Nanobody variants against a PqqD family protein

The starting design was a 112-residue nanobody (VHH), modelled with its CDR2, CDR3 and framework face against a PqqD family protein from Pseudoalteromonas phenolica. All structures, and all judgments of whether a mutation helped, hurt or preserved binding, were computed rather than measured.

Target sequence: MSDNNITLNSTVSRKDDVLDCNVDNETVLMSMDTGSYISTNKQAAIIWELIEQPKNITDIVKALTLSFNVDTEQCQSDVLSFIANMQKENLVTIQN

Starting design: EVQLVESGGGLVQAGGSLRLSCVASGITVSSALLAWYRQPPGNERDWVATIGSRVILYADSVKGRFTVSRDNAKNTLYLQMNSLEPEDTATYYCWDLRRDIWGQGTLVTVSS

In silico complex, binder last:
Amino acid sequence: MSDNNITLNSTVSRKDDVLDCNVDNETVLMSMDTGSYISTNKQAAIIWELIEQPKNITDIVKALTLSFNVDTEQCQSDVLSFIANMQKENLVTIQN
Amino acid sequence: EVQLVESGGGLVQAGGSLRLSCVASGITVSSALLAWYRQPPGNERDWVATIGSRVILYADSVKGRFTVSRDNAKNTLYLQMNSLEPEDTATYYCWDLRRDIWGQGTLVTVSS
Repeated sequence: MSDNNITLNSTVSRKDDVLDCNVDNETVLMSMDTGSYISTNKQAAIIWELIEQPKNITDIVKALTLSFNVDTEQCQSDVLSFIANMQKENLVTIQN
Repeated sequence: EVQLVESGGGLVQAGGSLRLSCVASGITVSSALLAWYRQPPGNERDWVATIGSRVILYADSVKGRFTVSRDNAKNTLYLQMNSLEPEDTATYYCWDLRRDIWGQGTLVTVSS
């Protein structure tokens, strides 16, 4: 499955074997399958919270744009980059 | 079916404190991703704080003065506001980020 086929119409789901915890006000996500992990910034932590259930990327962008009062186009780019990185680290799955 | 109702607003003098409540129905506050927003008179809405199961974030303008919390037994989100300033005068709303549902708001007026 290609991790480069992510669009605004894609749906993002958490993988089942991901642990999350807080370390010094940061959320750390770890894949139990691969042992890989990332430390999340504010936006990535919110994205992780939003996808507790599967969620369309357009809806993720809407929630972040409203929450942080930021430019929509920049937010779209950032969300797509965060999701691609989470997929690369084996933390999420993408459905088109 | 999801409903958010804010209360606790009122008139308070600068330097004072006030606690706002957001009573939720149709969702469980302990697992929800919720935010406080405010709209000063004649201005656009400003983000105040966000709380989820693993995240609590504050706008820089309120850090150290405002605290969000939850009472799971009452299914209620709180905003404790301390050291209030006239610039905090606004209608305060709670918001469910996942469902894009807003409450009706509660007015806070901070007099000098």

Numbering is sequential along each chain, not by an antibody scheme. The binder's CDR2 lay along the target helix bearing Lys42, Ile46 and Glu49 and reached a strand at Asp20. Framework residues Tyr37 and Trp47, with Trp95 of CDR3, covered a second target helix around Leu66, Ser67 and Phe68. Also in CDR3, Arg98 paired with target Glu49 and Glu52, and Asp100 with target Lys62. Each variant was compared with the working design, the best up to that point.

S31P, in CDR1, was predicted to impair binding. Ser31 had only grazed target Glu52, and the proline variant could not be placed reliably on the target. Proline may have distorted the loop, but the contacts did not establish a cause.

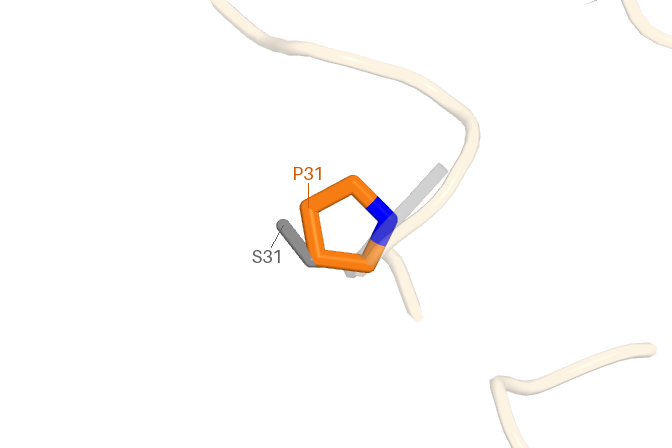
S31P, with no target residue near enough to draw; close-ups show the old side chain in gray, the new one in orange and target residues in blue. The close-ups each come from a single predicted structure, whose polar contacts are dashed; the text follows the consensus of the predictions, so the two can differ.

R98Y was expected to reduce affinity. Besides its salt bridges, Arg98 had hydrogen-bonded to the backbone of target Glu49 and, through its own backbone, to target Lys55. Tyrosine gave no dependable model of the complex, plausibly because this acidic patch needed a positive partner.

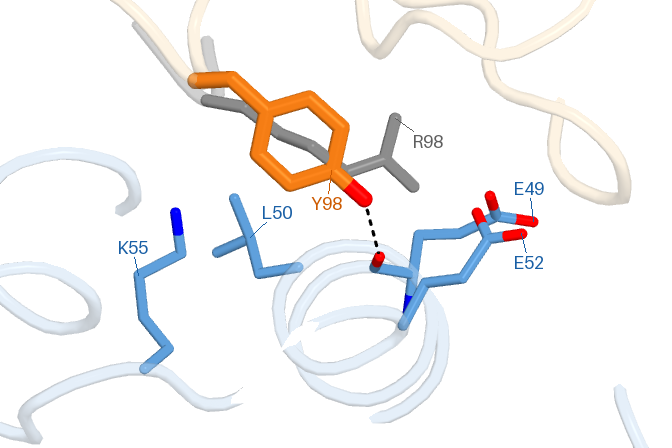
R98Y with target Glu49, Leu50, Glu52 and Lys55.

L57M, in CDR2, was predicted to improve binding and entered the working design. Methionine kept leucine's contacts with target Lys42 and Phe68 but gave up Ile46. Binder Val55 and the Ile56 backbone now engaged Lys42, while binder Lys63 no longer sat near that like charge. The flexible, unbranched side chain may have let the loop settle better against the helix.

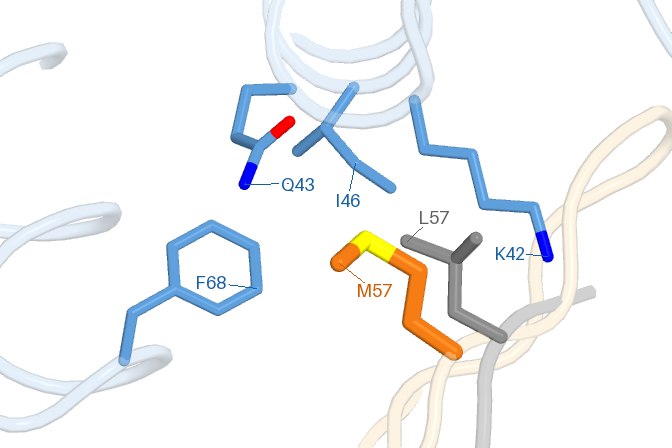
L57M with target Lys42, Gln43, Ile46 and Phe68.

R54L was expected to enhance affinity and was also kept. Arg54 had formed a salt bridge with target Asp20. Leucine instead lay against Asp20, Thr27 and Glu49, with its backbone hydrogen-bonded to Asn22 and Glu49, and the binder's Val55 backbone gained a bond to Glu49. A snug fit between strand and helix seemed to be worth more here than the charge pair.

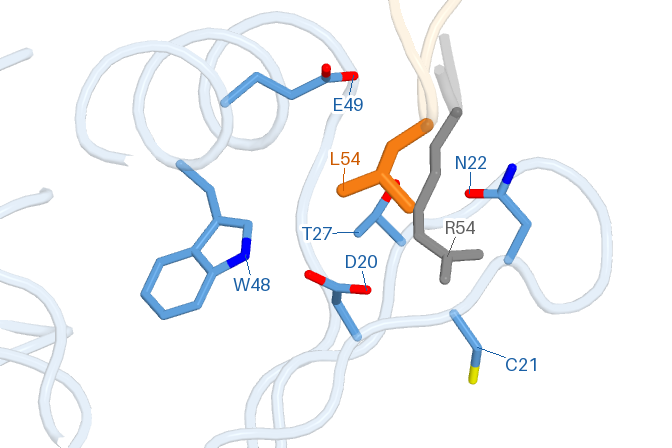
R54L with target Asp20, Asn22, Thr27 and Glu49.

S53A/D100F left predicted binding about the same and was not adopted. Ala53 preserved the backbone bond to target Glu49. Phe100 exchanged the salt bridge to target Lys62 for contact with Asp59, Lys62, Ala63 and Leu66. That may have been an even trade, though neither mutation was tested alone.

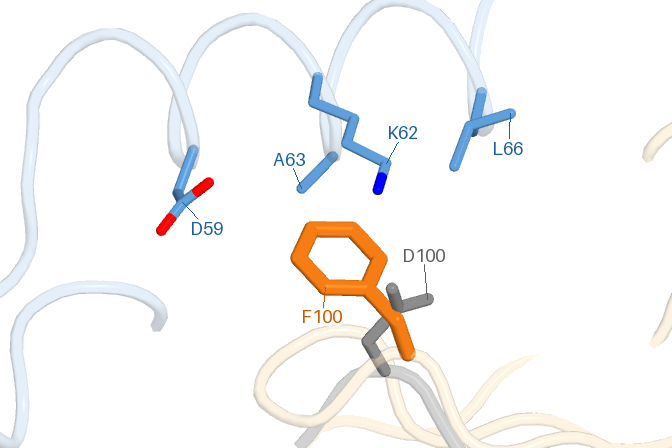
D100F with target Asp59, Lys62, Ala63 and Leu66.

M57F was predicted to impair binding. The ring touched target Lys42, Ala45 and Ile46 but lost Phe68. Binder Val55 came away from Ile46, and the Ile56 backbone switched from target Lys42 to Asn25, suggesting that the rigid ring displaced the loop.

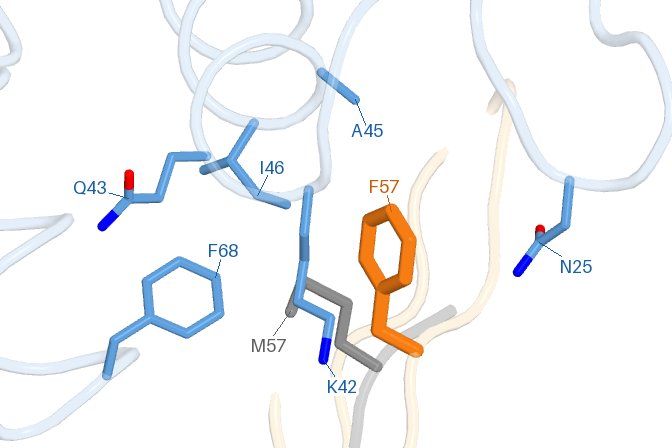
M57F with target Lys42, Ala45, Ile46 and Phe68.

With R98E, affinity was expected to fall sharply. No reliable bound arrangement emerged once a negative charge replaced the arginine that had paired with target Glu49 and Glu52. Repulsion would explain why glutamate fared even worse than neutral tyrosine.

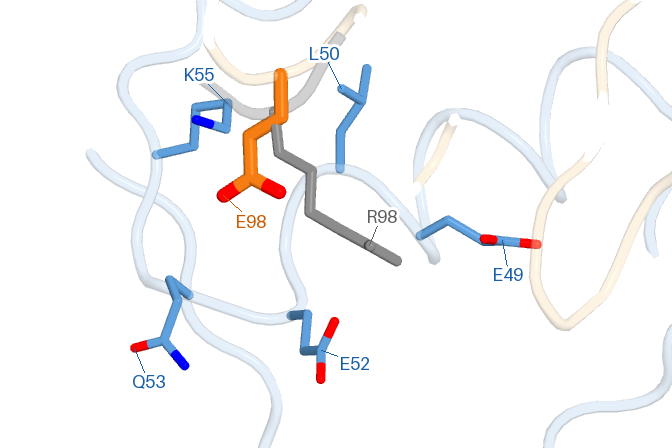
R98E with target Glu49, Glu52 and Lys55.

L54I was expected to reduce affinity. Isoleucine retained the backbone bonds and the contacts with target Thr27 and Glu49 but no longer reached Asp20. Branching next to the backbone probably filled this site less well, even though binder Met57 picked up target Ile46.

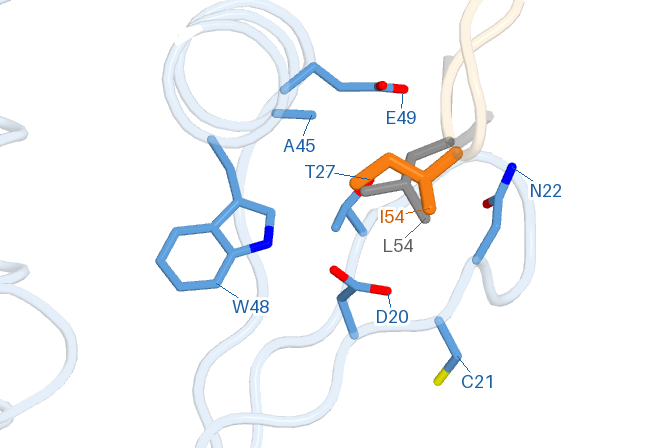
L54I with target Asp20, Asn22, Thr27 and Glu49.

G52S, also in CDR2, was predicted to impair binding. Glycine had scarcely met target Glu49, whereas serine touched it and hydrogen-bonded to it. However, the backbones of binder Ser53 and Val55 lost their bonds to that glutamate, so the hydroxyl appeared to compete with the loop's existing grip.

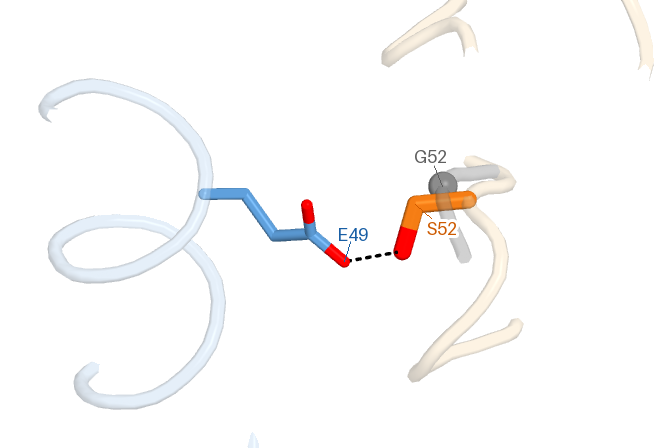
G52S with target Glu49.

S53R was predicted to improve binding and joined the working design. Arginine kept serine's backbone bond to target Glu49 and added a salt bridge to Asp20, which had lacked one since R54L. This pairing probably outweighed the nearby like charge of target Arg14. Elsewhere, binder Tyr37 gained a hydrogen bond to target Asn69, and binder Thr50 replaced Leu33 against target Ile46.

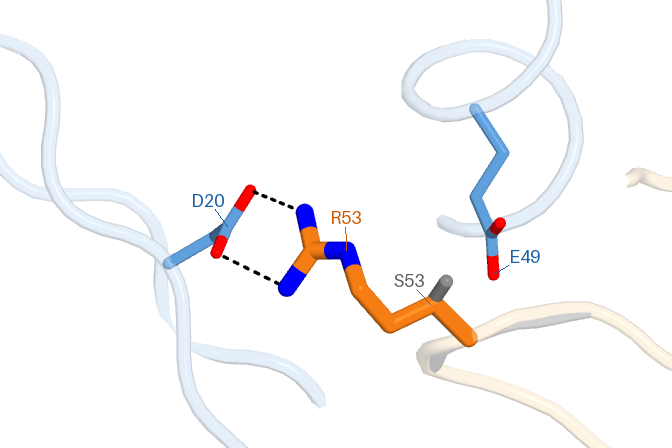
S53R with target Asp20 and Glu49.

L33V/W95L was expected to enhance affinity, and both mutations were carried forward. Val33, in CDR1, maintained contact with target Glu49 and Leu50. Leu95 made no lasting contact, where tryptophan had covered target Ala63, Leu66 and Ser67. Binder Arg98 gained contact with Leu50 and lost its salt bridge to Glu49. These changes did not readily explain the gain, and neither mutation could be credited separately.

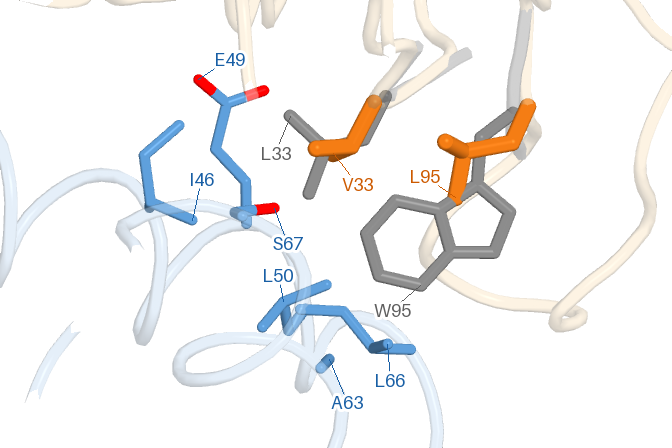
L33V/W95L with target Glu49, Leu50, Ala63, Leu66 and Ser67.

S31T/L97V was predicted to leave binding essentially unchanged and was set aside. Position 31 stayed off the target, while position 97, in CDR3, moved from target Ser67 to Ala63. Binder Trp47 and Thr50 gained contacts around the end of that helix, but Tyr37, Met57 and Arg98 lost some of theirs, perhaps balancing out.

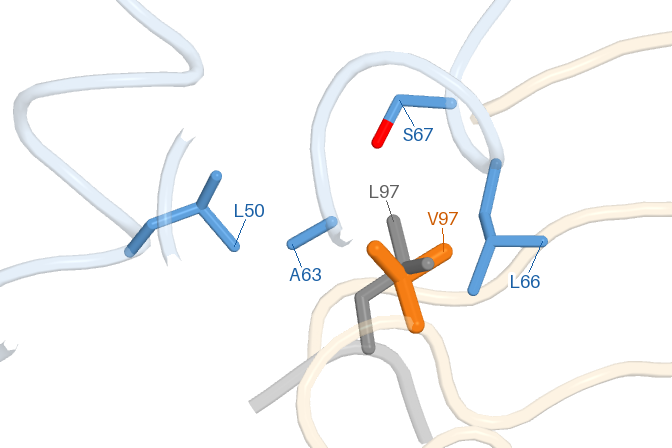
L97V with target Leu50, Ala63, Leu66 and Ser67.

T28N, in CDR1, had little effect on expected affinity and was not kept. Neither side chain consistently reached the target, and the loss of contact between binder Leu54 and target Thr27 carried no evident cost.

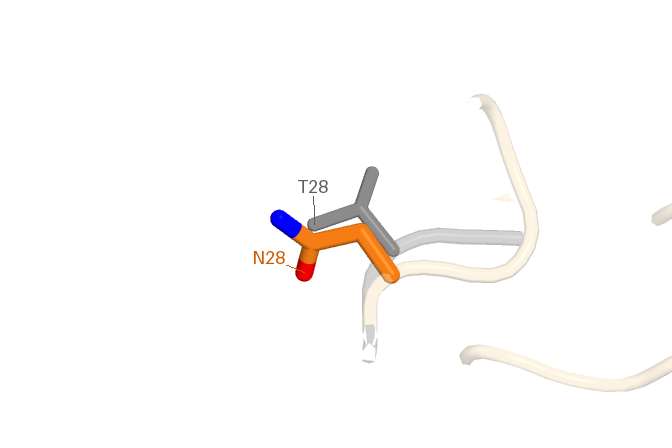
T28N, with no target residue near enough to draw.

G52S/V55I was predicted to impair binding. Ser52 again hydrogen-bonded to target Glu49, while Ile55 kept valine's contacts with target Lys42 and Ile46 but lost Ala45. G52S had already been unfavorable in an earlier background, so the share due to V55I could not be judged from this variant.

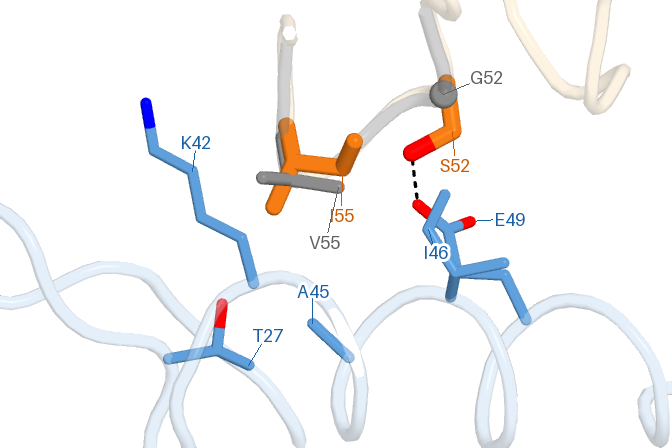
G52S/V55I with target Lys42, Ala45, Ile46 and Glu49.

For R53G, a large reduction in affinity was expected. The backbone bond to target Glu49 survived, but the salt bridge to Asp20 disappeared, as did the contact of binder Met57 with target Gln43. Glycine may also have loosened the loop, adding to the cost of the missing charge.

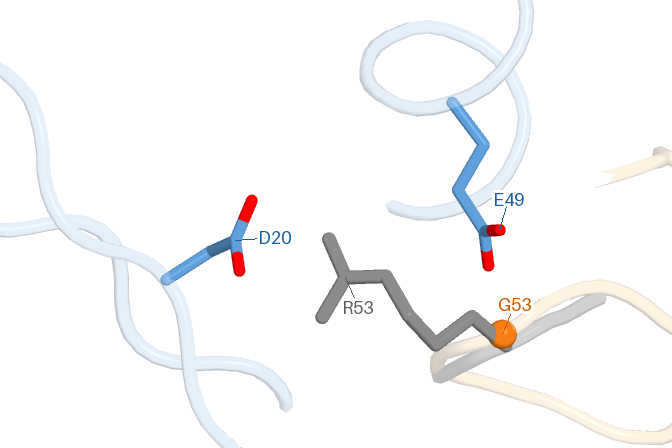
R53G with target Asp20 and Glu49.

S31T alone was predicted to preserve binding and was not adopted. Like serine, threonine formed no persistent contact with the target, consistent with a peripheral position that tolerated a conservative change.

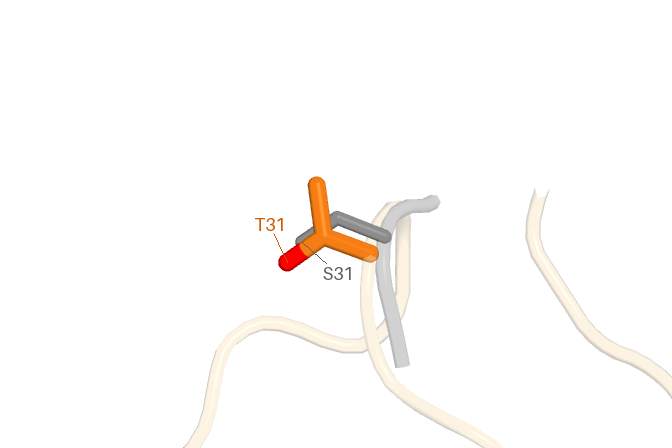
S31T, with no target residue near enough to draw.

V55I alone was expected to reduce affinity. Valine had rested against target Lys42, Ala45 and Ile46, of which isoleucine kept only Ile46, although its backbone bonded to Glu49. Binder Tyr37, Leu54 and Met57 also lost contacts, suggesting that the extra carbon crowded a closely fitted site.

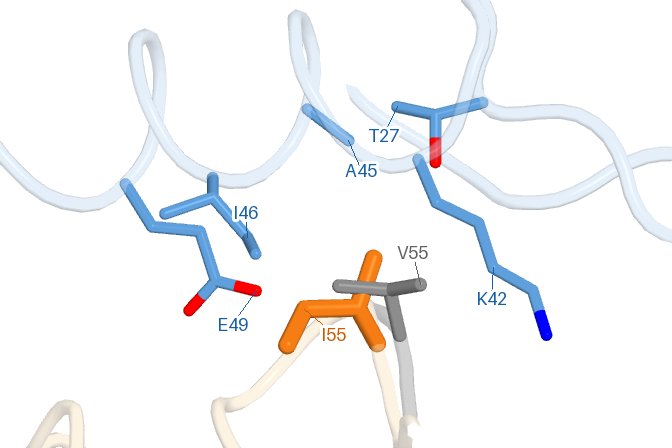
V55I with target Lys42, Ala45, Ile46 and Glu49.

The best design overall therefore carried L33V/S53R/R54L/L57M/W95L. It was predicted to bind far better than the starting design, with moderate confidence in the modelled interface.

Final design: EVQLVESGGGLVQAGGSLRLSCVASGITVSSAVLAWYRQPPGNERDWVATIGRLVIMYADSVKGRFTVSRDNAKNTLYLQMNSLEPEDTATYYCLDLRRDIWGQGTLVTVSS

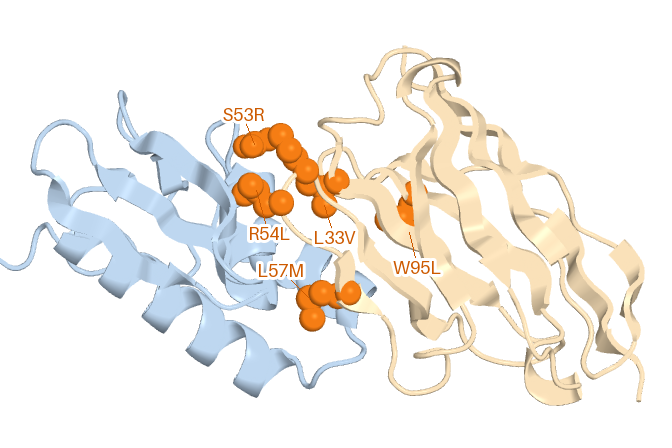
The final complex, with the target in pale blue, the binder in pale orange and side chains that differ from the start as orange spheres.

Against this target, the predictions favored a closely fitted CDR2. It did best with glycine at binder position 52, arginine at 53 to pair with target Asp20, and leucine at 54 between the strands and the helix. Compact valine at 55 and flexible methionine at 57 suited the surface from target Lys42 to Phe68, and backbone bonds to target Asn22, Lys42 and Glu49 held the loop. In CDR3, they favored a positive Arg98 facing target Glu52, and accepted the smaller Leu95 together with Val33 in CDR1. Framework Tyr37 and Trp47 covered target Leu66 to Phe68 but were never varied.

The predictions argued most strongly against an acid at binder position 98 and glycine at 53. They also disfavored tyrosine at 98, proline at 31, serine at 52, isoleucine at 54 or 55, and phenylalanine at 57. Mild changes at 28 and 31 offered no predicted gain, nor did the paired variants involving 97 and 100.